# Shaping a minibinder for adenine phosphoribosyltransferase

How can one small protein satisfy exposed backbone groups, oily side chains and charges of both signs at once? That is the problem posed by this site on adenine phosphoribosyltransferase from *Brachyspira hyodysenteriae*. Every structure and outcome here is predicted; none comes from measurement.

Target sequence: MELKDYIRNIQDYPKKGILFRDITTLLQNKDAFKYAIDKMAEQISSEKIDYIVGAESRGFLIGSALAYKLNCGFIPVRKKGKLPYKTISEEYALEYGTDTLYMHEDAIKKGERVLIVDDLIATGGTALAMIKMVEKLEGIVVGSSFLIELKELNGRKEIEKYPVNVLIEY

Starting binder, 69 residues: MSRAEIRRRIAEILRRARREAREAGEDDDDLGIYVVLNPDGTEAMPMAAPPGAATPEALDEIIDLVRNN

The two are predicted to dock like this:
């Protein structure tokens, strides 16, 4: 199965001169979505995984499905004001800006094993921030997994201390 | 201008647009990837934008930057 065939290209959206690669058509197709999640699961070594950590909102879609496939828990990382209760935070630098992400301070116990998951890796900043938050709680990052990589942005370099798996490359 | 320099300038444009969107309380989250097109319709450069950063003004600036370099 060629997954790129399930990504809809919308010419001149949101304006003339832009092509938008829409991943909603991949998510909507039951065969493509299942294949993508199954392939992402196959790429992950046979290590025990206690949790998947995924960032709001796009990382929730892939991350929760993969957590179900791997039979582990899912921990959301969200923007300011979106998580009630006590949190830790990490400010992260991207090639094109900074932002702050939050995770529950009690999400991970010392020594628990965590996979970082997102739909896309571009500059790597979101993934690096999630790694740092897991390590603040003394969790063990076992790797990261993404549906799509924008290779030109070289975000992989920021996080390659740990295994990096991607399924689709642009 | 080098492709790396173009990328750095795109990042500056997106960072400014993101900051303005956050100050205005606008925080859209598109499920996709933006690709700048050459005038002939071929693909020039892919990019990711943080929520709210892909404003019409930012995209105009980015399109001009990529097409003129």
């Amino acid at each position: 199965m060629e997954l790129k065939d399930y990504i809809r290209n919308i010419q001149d959206y949101p304006k003339k001169g832009i092509l938008f690669r829409d991943i909603t058509t991949l998510l909507q197709n039951k065969d493509a979505f299942k294949y993508a999640i199954d392939k992402m699961a196959e790429q992950i070594s046979s290590e025990k995984i206690d949790y998947i950590v995924g960032a709001e909102s796009r990382g929730f879609l892939i991350g929760s499905a993969l957590a179900y496939k791997l039979n582990c828990g899912f921990i959301p990382v969200r923007k300011k004001g979106k998580l009630p209760y006590k949190t830790i935070s990490e400010e992260y630098a991207l090639e094109y800006g900074t932002d702050t992400l939050y995770m529950h301070e009690d999400a991970i116990k010392k020594g628990e094993r965590v996979l970082i998951v997102d739909d896309l890796i571009a500059t790597g900043g979101t993934a690096l921030a999630m790694i740092k938050m897991v390590e603040k709680l003394e969790g063990i990052v076992v790797g990261s997994s993404f549906l799509i990589e924008l290779k030109e942005l070289n975000g992989r370099k920021e996080i390659e201390k740990y295994p990096v798996n991607v399924l689709i490359e642009y | 201008m080098s492709r790396a320099e173009i990328r750095r300038r795109i990042a500056e444009i997106l960072r400014r647009a993101r900051r303005e969107a956050r100050e205005a309380g606008e925080d859209d989250d598109d499920l996709g990837i933006y690709v700048v097109l050459n005038p002939d319709g071929t693909e020039a450069m892919p990019m990711a934008a943080p929520p709210g950063a892909a404003t019409p003004e930012a995209l105009d600036e980015i399109i001009d930057l990529v097409r003129n370099n």

The binder's first strand pairs with a target strand, while two helices and a second strand add contacts. Each variant is made from, and compared with, the working design, meaning the best so far.

## The strands and the first helix

What does L31I+I33Q do? Both binder positions form backbone hydrogen bonds with the target. Leu31 also touches target Thr24, Arg58 and Leu61, and Ile33 sits among target Leu120, Ile148, Leu150 and Tyr170. The variant ranks about the same and is set aside. Both backbone bonds survive. Gln33 keeps only Leu150 of its old side-chain neighbours but adds a hydrogen bond to target Arg21, which may compensate.

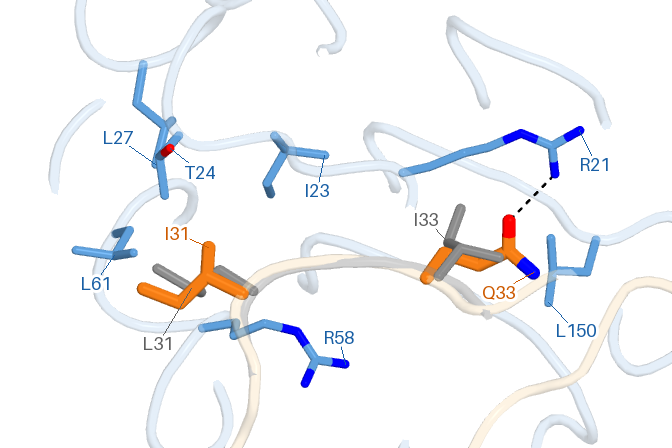
L31I+I33Q near target Arg21, Ile23 and Leu150, with old side chains gray, new ones orange and target residues blue. Here and below, any dashes link polar atoms that lie close in one sampled model; a bond that most other predictions lack is treated as absent in the text.

How does A11S+E43D+P50F+P51V fare? Binder Ala11 touches target Glu95, Glu43 pairs with target Arg21, Pro50 meets target Tyr96, and Pro51 grazes target Lys79. Computed binding holds level, and the working design stays. Asp43 and Phe50 disengage, and binder Arg3 and Arg7 lose contacts with target Glu152. Gains may offset this: Ser11 reaches target Tyr96, and Val51 target Leu120.

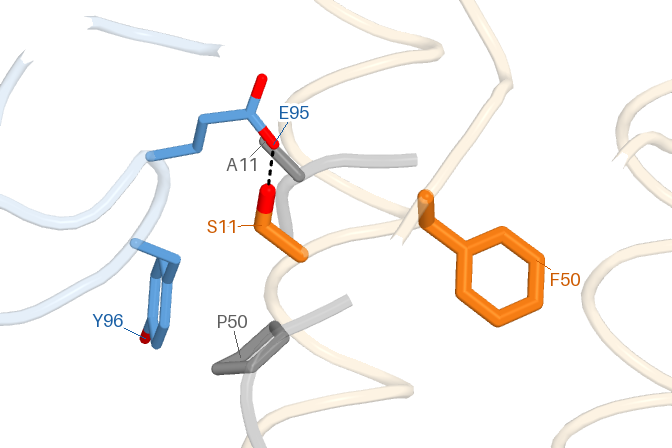
A11S+P50F with target Glu95 and Tyr96.

What about P50V+A54L, where the proline rests on target Tyr96 and the alanine brushes target Pro14? This variant ranks worse. Neither replacement holds a contact, but Tyr96 also lost this partner in the previous variant, so the cause is uncertain.

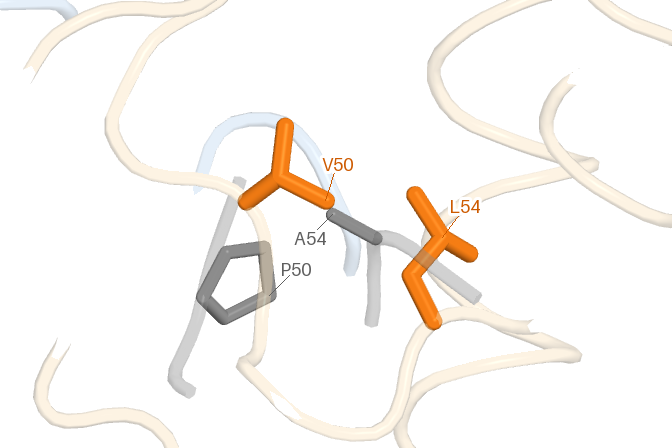
P50V+A54L, with the old binder laid onto the new pose and no target residue close enough to draw.

What follows from R3V+A11Y+P50V+P51E? Binder Arg3 forms a salt bridge with target Glu152; the others border target Glu95, Tyr96 and Lys79. Computed binding goes down. Val3 cannot keep the bridge, Tyr11 meets target Leu94 and Thr123, and Val50 shifts to target Arg58 and Leu120. The new contacts apparently fail to repay the losses.

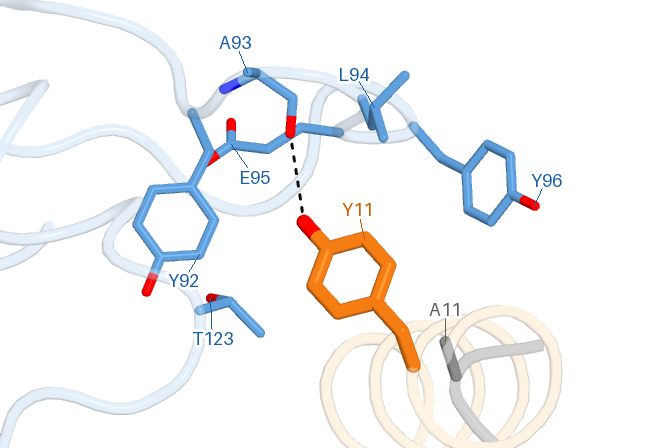
A11Y among target Leu94, Glu95, Tyr96 and Thr123.

Where does R8N+I33R land? Binder Arg8 has no lasting partner, while Ile33 occupies the target's hydrophobic patch around Leu150. The variant scores far below the working design, and no reliable complex emerges. Burying a charge in that patch is a plausible cause.

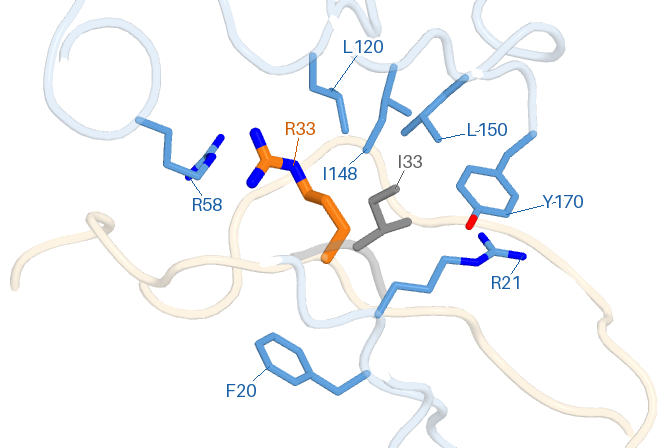
I33R with target Arg21, Leu120, Ile148 and Leu150.

What happens with R7E+V35P? Binder Arg7 pairs with target Glu152, and Val35 bonds backbone to backbone with target Leu19. The mutations are predicted to weaken binding greatly. The binder cannot be placed with confidence, but both are suspects: glutamate would face a like charge, and proline lacks the amide hydrogen used in strand pairing.

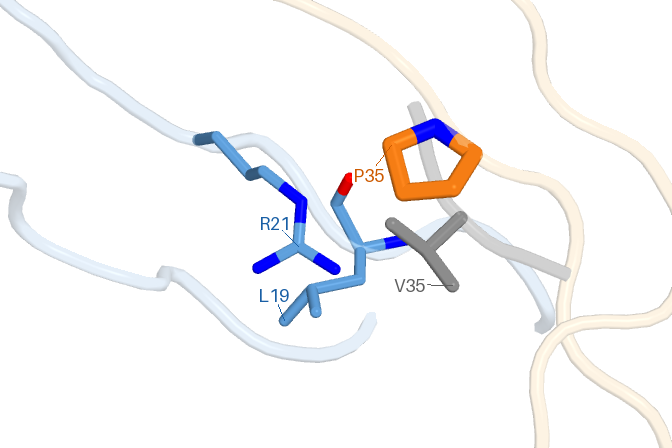
V35P beside target Leu19 and Arg21.

## The helices and the acidic loop

Does R18Q+P46F matter? Binder Arg18 bridges to target Asp99 near the like-charged target Lys79, and Pro46 skims target Glu152 and Leu153. The ranking is essentially unchanged, so neither is kept. Gln18 gives up the bridge, perhaps balanced by reduced repulsion and by Phe46 settling against target Leu150 and Tyr170.

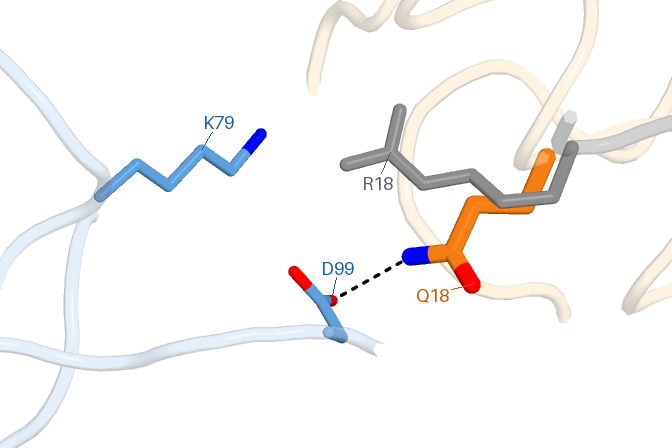
R18Q with target Lys79 and Asp99.

What comes of R19V+D29E? Binder Arg19 has no stable contact, and Asp29 only brushes target Glu56, Ser57 and Arg58. Computed binding goes up, making this the working design. Val19 stays unengaged, Glu29 lies against target Arg58, and binder Asp27 gains a salt bridge with target Lys82. The longer acid may fit better, though neither mutation is tested alone.

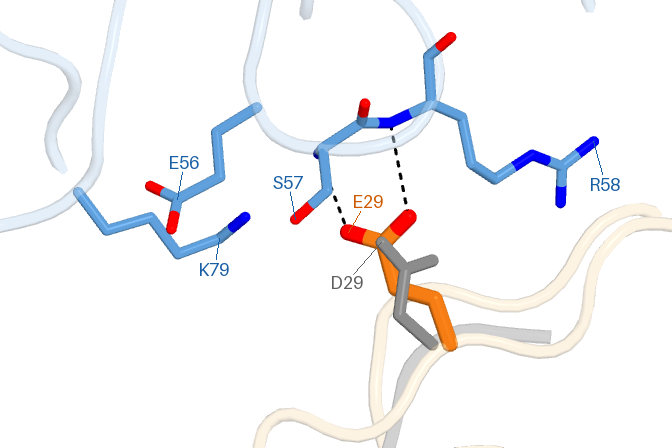
D29E near target Glu56, Ser57, Arg58 and Lys79.

How does R3H+R15K compare? Binder Arg3 pairs with target Glu152, while Arg15 currently has no firm partner. The variant ranks far worse. His3 trades the salt bridge for a hydrogen bond, Lys15 grazes target Tyr96, and the bridge to target Lys82 disappears. Weaker charge pairing may contribute, but hardly explains so large a drop.

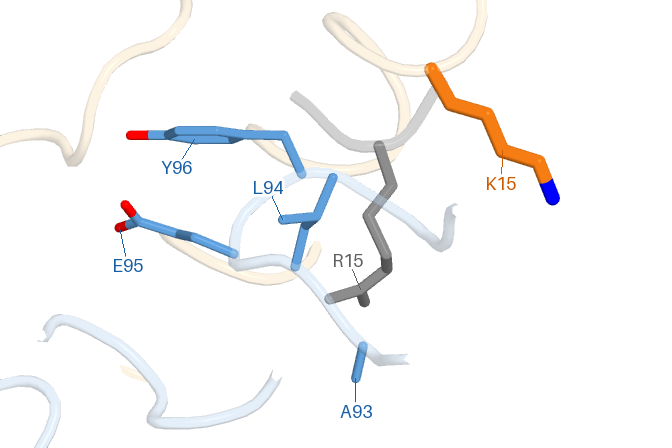
R15K beside target Leu94, Glu95 and Tyr96.

What is the effect of R18G+P51G, given the arginine's bridge to target Asp99 and the proline's glancing contact with target Lys79? Computed binding goes down sharply, leaving no trustworthy placement. Glutamine lost the same bridge without an overall cost, so glycine may instead be loosening the binder's helix and loop.

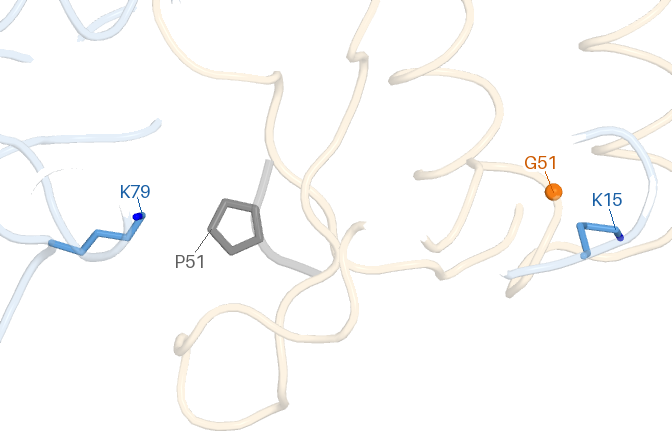
P51G laid onto the earlier design's pose, with target Lys15 and Lys79.

What about V19R+P56E? Binder Val19 makes no lasting contact, and Pro56 just reaches target Lys15. This variant scores below the working design. Glu56 bridges to target Lys15 and Glu29 to target Arg58, but the bridge to target Lys82 goes and binder Arg22 approaches target Lys79. That repulsion, or losing Val19 itself, may outweigh the gains.

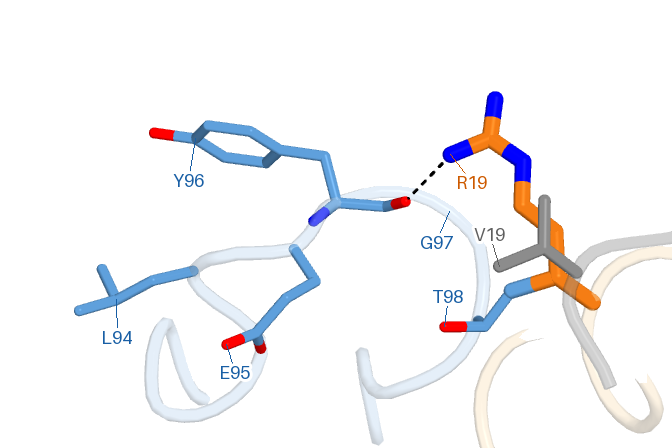
V19R with the target stretch from Leu94 to Thr98.

How does G32L+M45A+P51N+I63K turn out? Binder Gly32 hydrogen-bonds to target Arg58, Met45 and Pro51 make marginal contacts, and Ile63 rests on target Lys15, Gly17 and Ile18. It scores about level and is not adopted. Leu32 meets target Phe20, while Lys63 bonds to the backbone of target Lys16 but sits near positive Lys15. Gains and penalties may cancel.

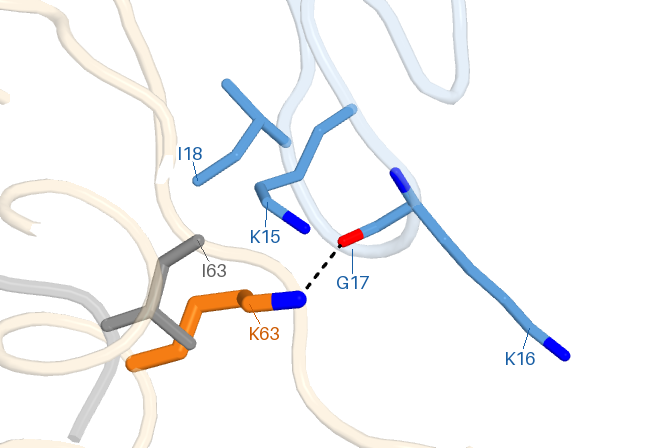
I63K alongside target Lys15, Lys16, Gly17 and Ile18.

And R7Y+R15Q+R16W+E29Q? Binder Arg7 pairs with target Glu152, Glu29 leans on target Arg58, and the other two arginines lack steady partners. The set is predicted to weaken binding severely. Without a dependable complex, the loss of complementary charges at positions 7 and 29 is only a possible explanation.

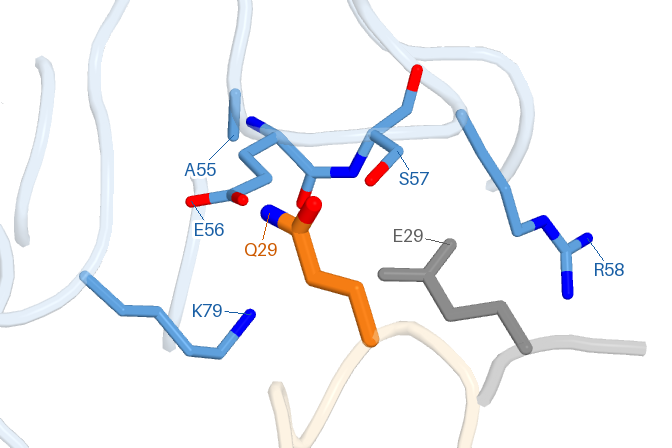
E29Q laid onto the earlier design's pose, near target Ser57, Arg58 and Lys79.

## The strands and their neighbouring loops

What does E23A+M47F bring? Binder Glu23 has no regular contact, and Met47 lightly touches target Leu150. The variant ranks better and becomes the working design. Ala23 remains unengaged, while Phe47 lies against target Ile18. Added hydrophobic contact is a likely reason, and the gain comes despite losing the bridge to target Lys82.

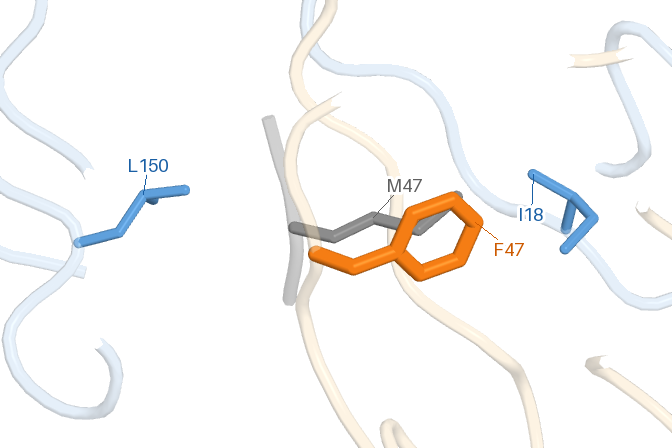
M47F with target Ile18 and Leu150.

Where does D30E+A44L+P51Y+D60S stand? Binder Asp30 bonds to the backbone of target Ser57 and Arg58, Asp60 pairs with target Lys15, and Ala44 and Pro51 have no stable partners here. These mutations are predicted to strengthen binding, and all are carried forward. Glu30 forms a salt bridge with target Arg58 and hydrogen bonds with Ser57. Tyr51 touches target Phe20 and also bonds to Arg58, while Ser60 hydrogen-bonds to target Lys15. The richer network around Arg58 probably helps, though no single mutation can be credited.

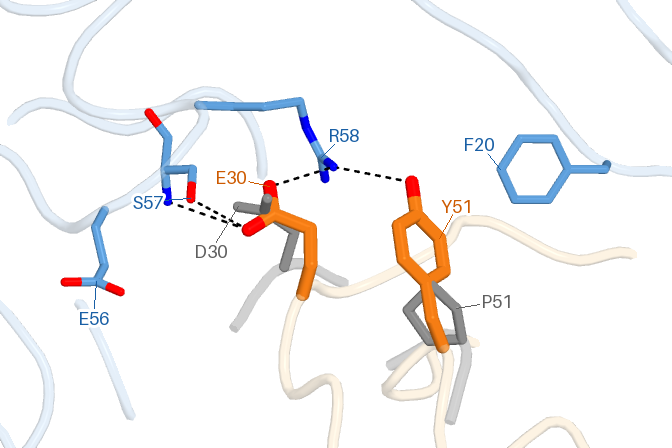
D30E+P51Y around target Phe20, Ser57 and Arg58.

What results from E30G+I33T? Binder Glu30 engages target Ser57 and Arg58, and Ile33 touches target Arg21, Leu120, Ile148 and Leu150. Computed binding goes down. Gly30 loses its hold, and Thr33 keeps the backbone bond but no longer reaches target Leu120 or Ile148. Either loss could be responsible.

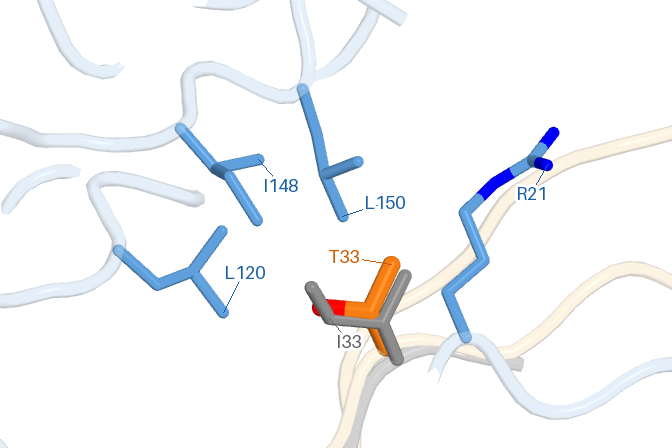
I33T facing target Arg21, Leu120, Ile148 and Leu150.

How does R18L+E30D+V35T+M45L perform? Binder Arg18 now contacts target Tyr96, Thr98 and Asp99, Glu30 holds target Ser57 and Arg58, Val35 lies on target Leu19, and Met45 is unengaged. It ranks worse. Leu18 retains only Tyr96, Asp30 only Ser57, and Thr35 only its backbone bond, while Leu45 grazes target Glu152. Lost salt bridges and hydrophobic contact probably add up.

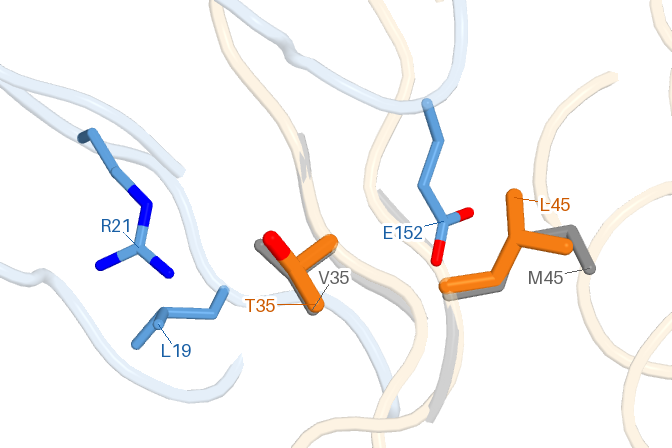
V35T+M45L with target Leu19, Arg21 and Glu152.

## The whole interface

The best design carries R19V+E23A+D29E+D30E+A44L+M47F+P51Y+D60S. It ranks far better than the start, and its interface is predicted with confidence.

Final sequence: MSRAEIRRRIAEILRRARVEARAAGEDDEELGIYVVLNPDGTELMPFAAPYGAATPEALSEIIDLVRNN

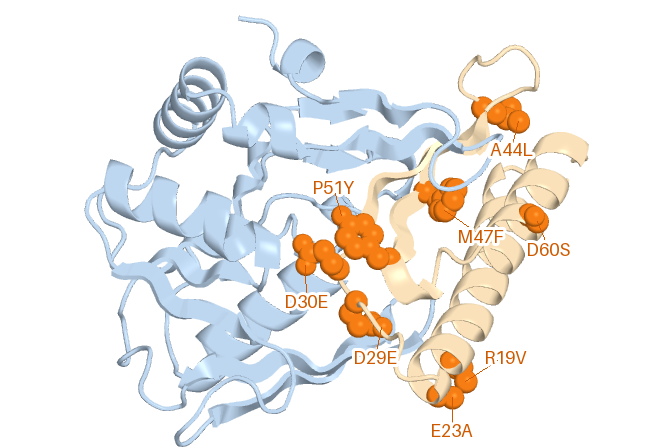
The final complex, with the target pale blue, the binder pale orange and side chains that differ from the start as orange spheres.

The predictions favor a binder strand whose Ile33, Val35 and Leu37 pair with the backbone of target Arg21, Leu19 and Gly17 while supplying hydrophobic side chains. Binder Tyr34, Phe47, Leu59 and Ile63 add nonpolar cover around target Ile18.

They also favor polar groups with enough reach: binder Glu30 and Tyr51 for target Arg58, and arginines at binder positions 3, 7 and 18 for target Glu152 and Asp99. Some salt bridges appear dispensable, and adding others guarantees nothing.

Because mutations come in groups, the cautions are inferences. The predictions argue against arginine at binder position 33, proline at 35, glycine at 18, valine at 50, shorter side chains at 30, and removing the positive charges facing target Glu152.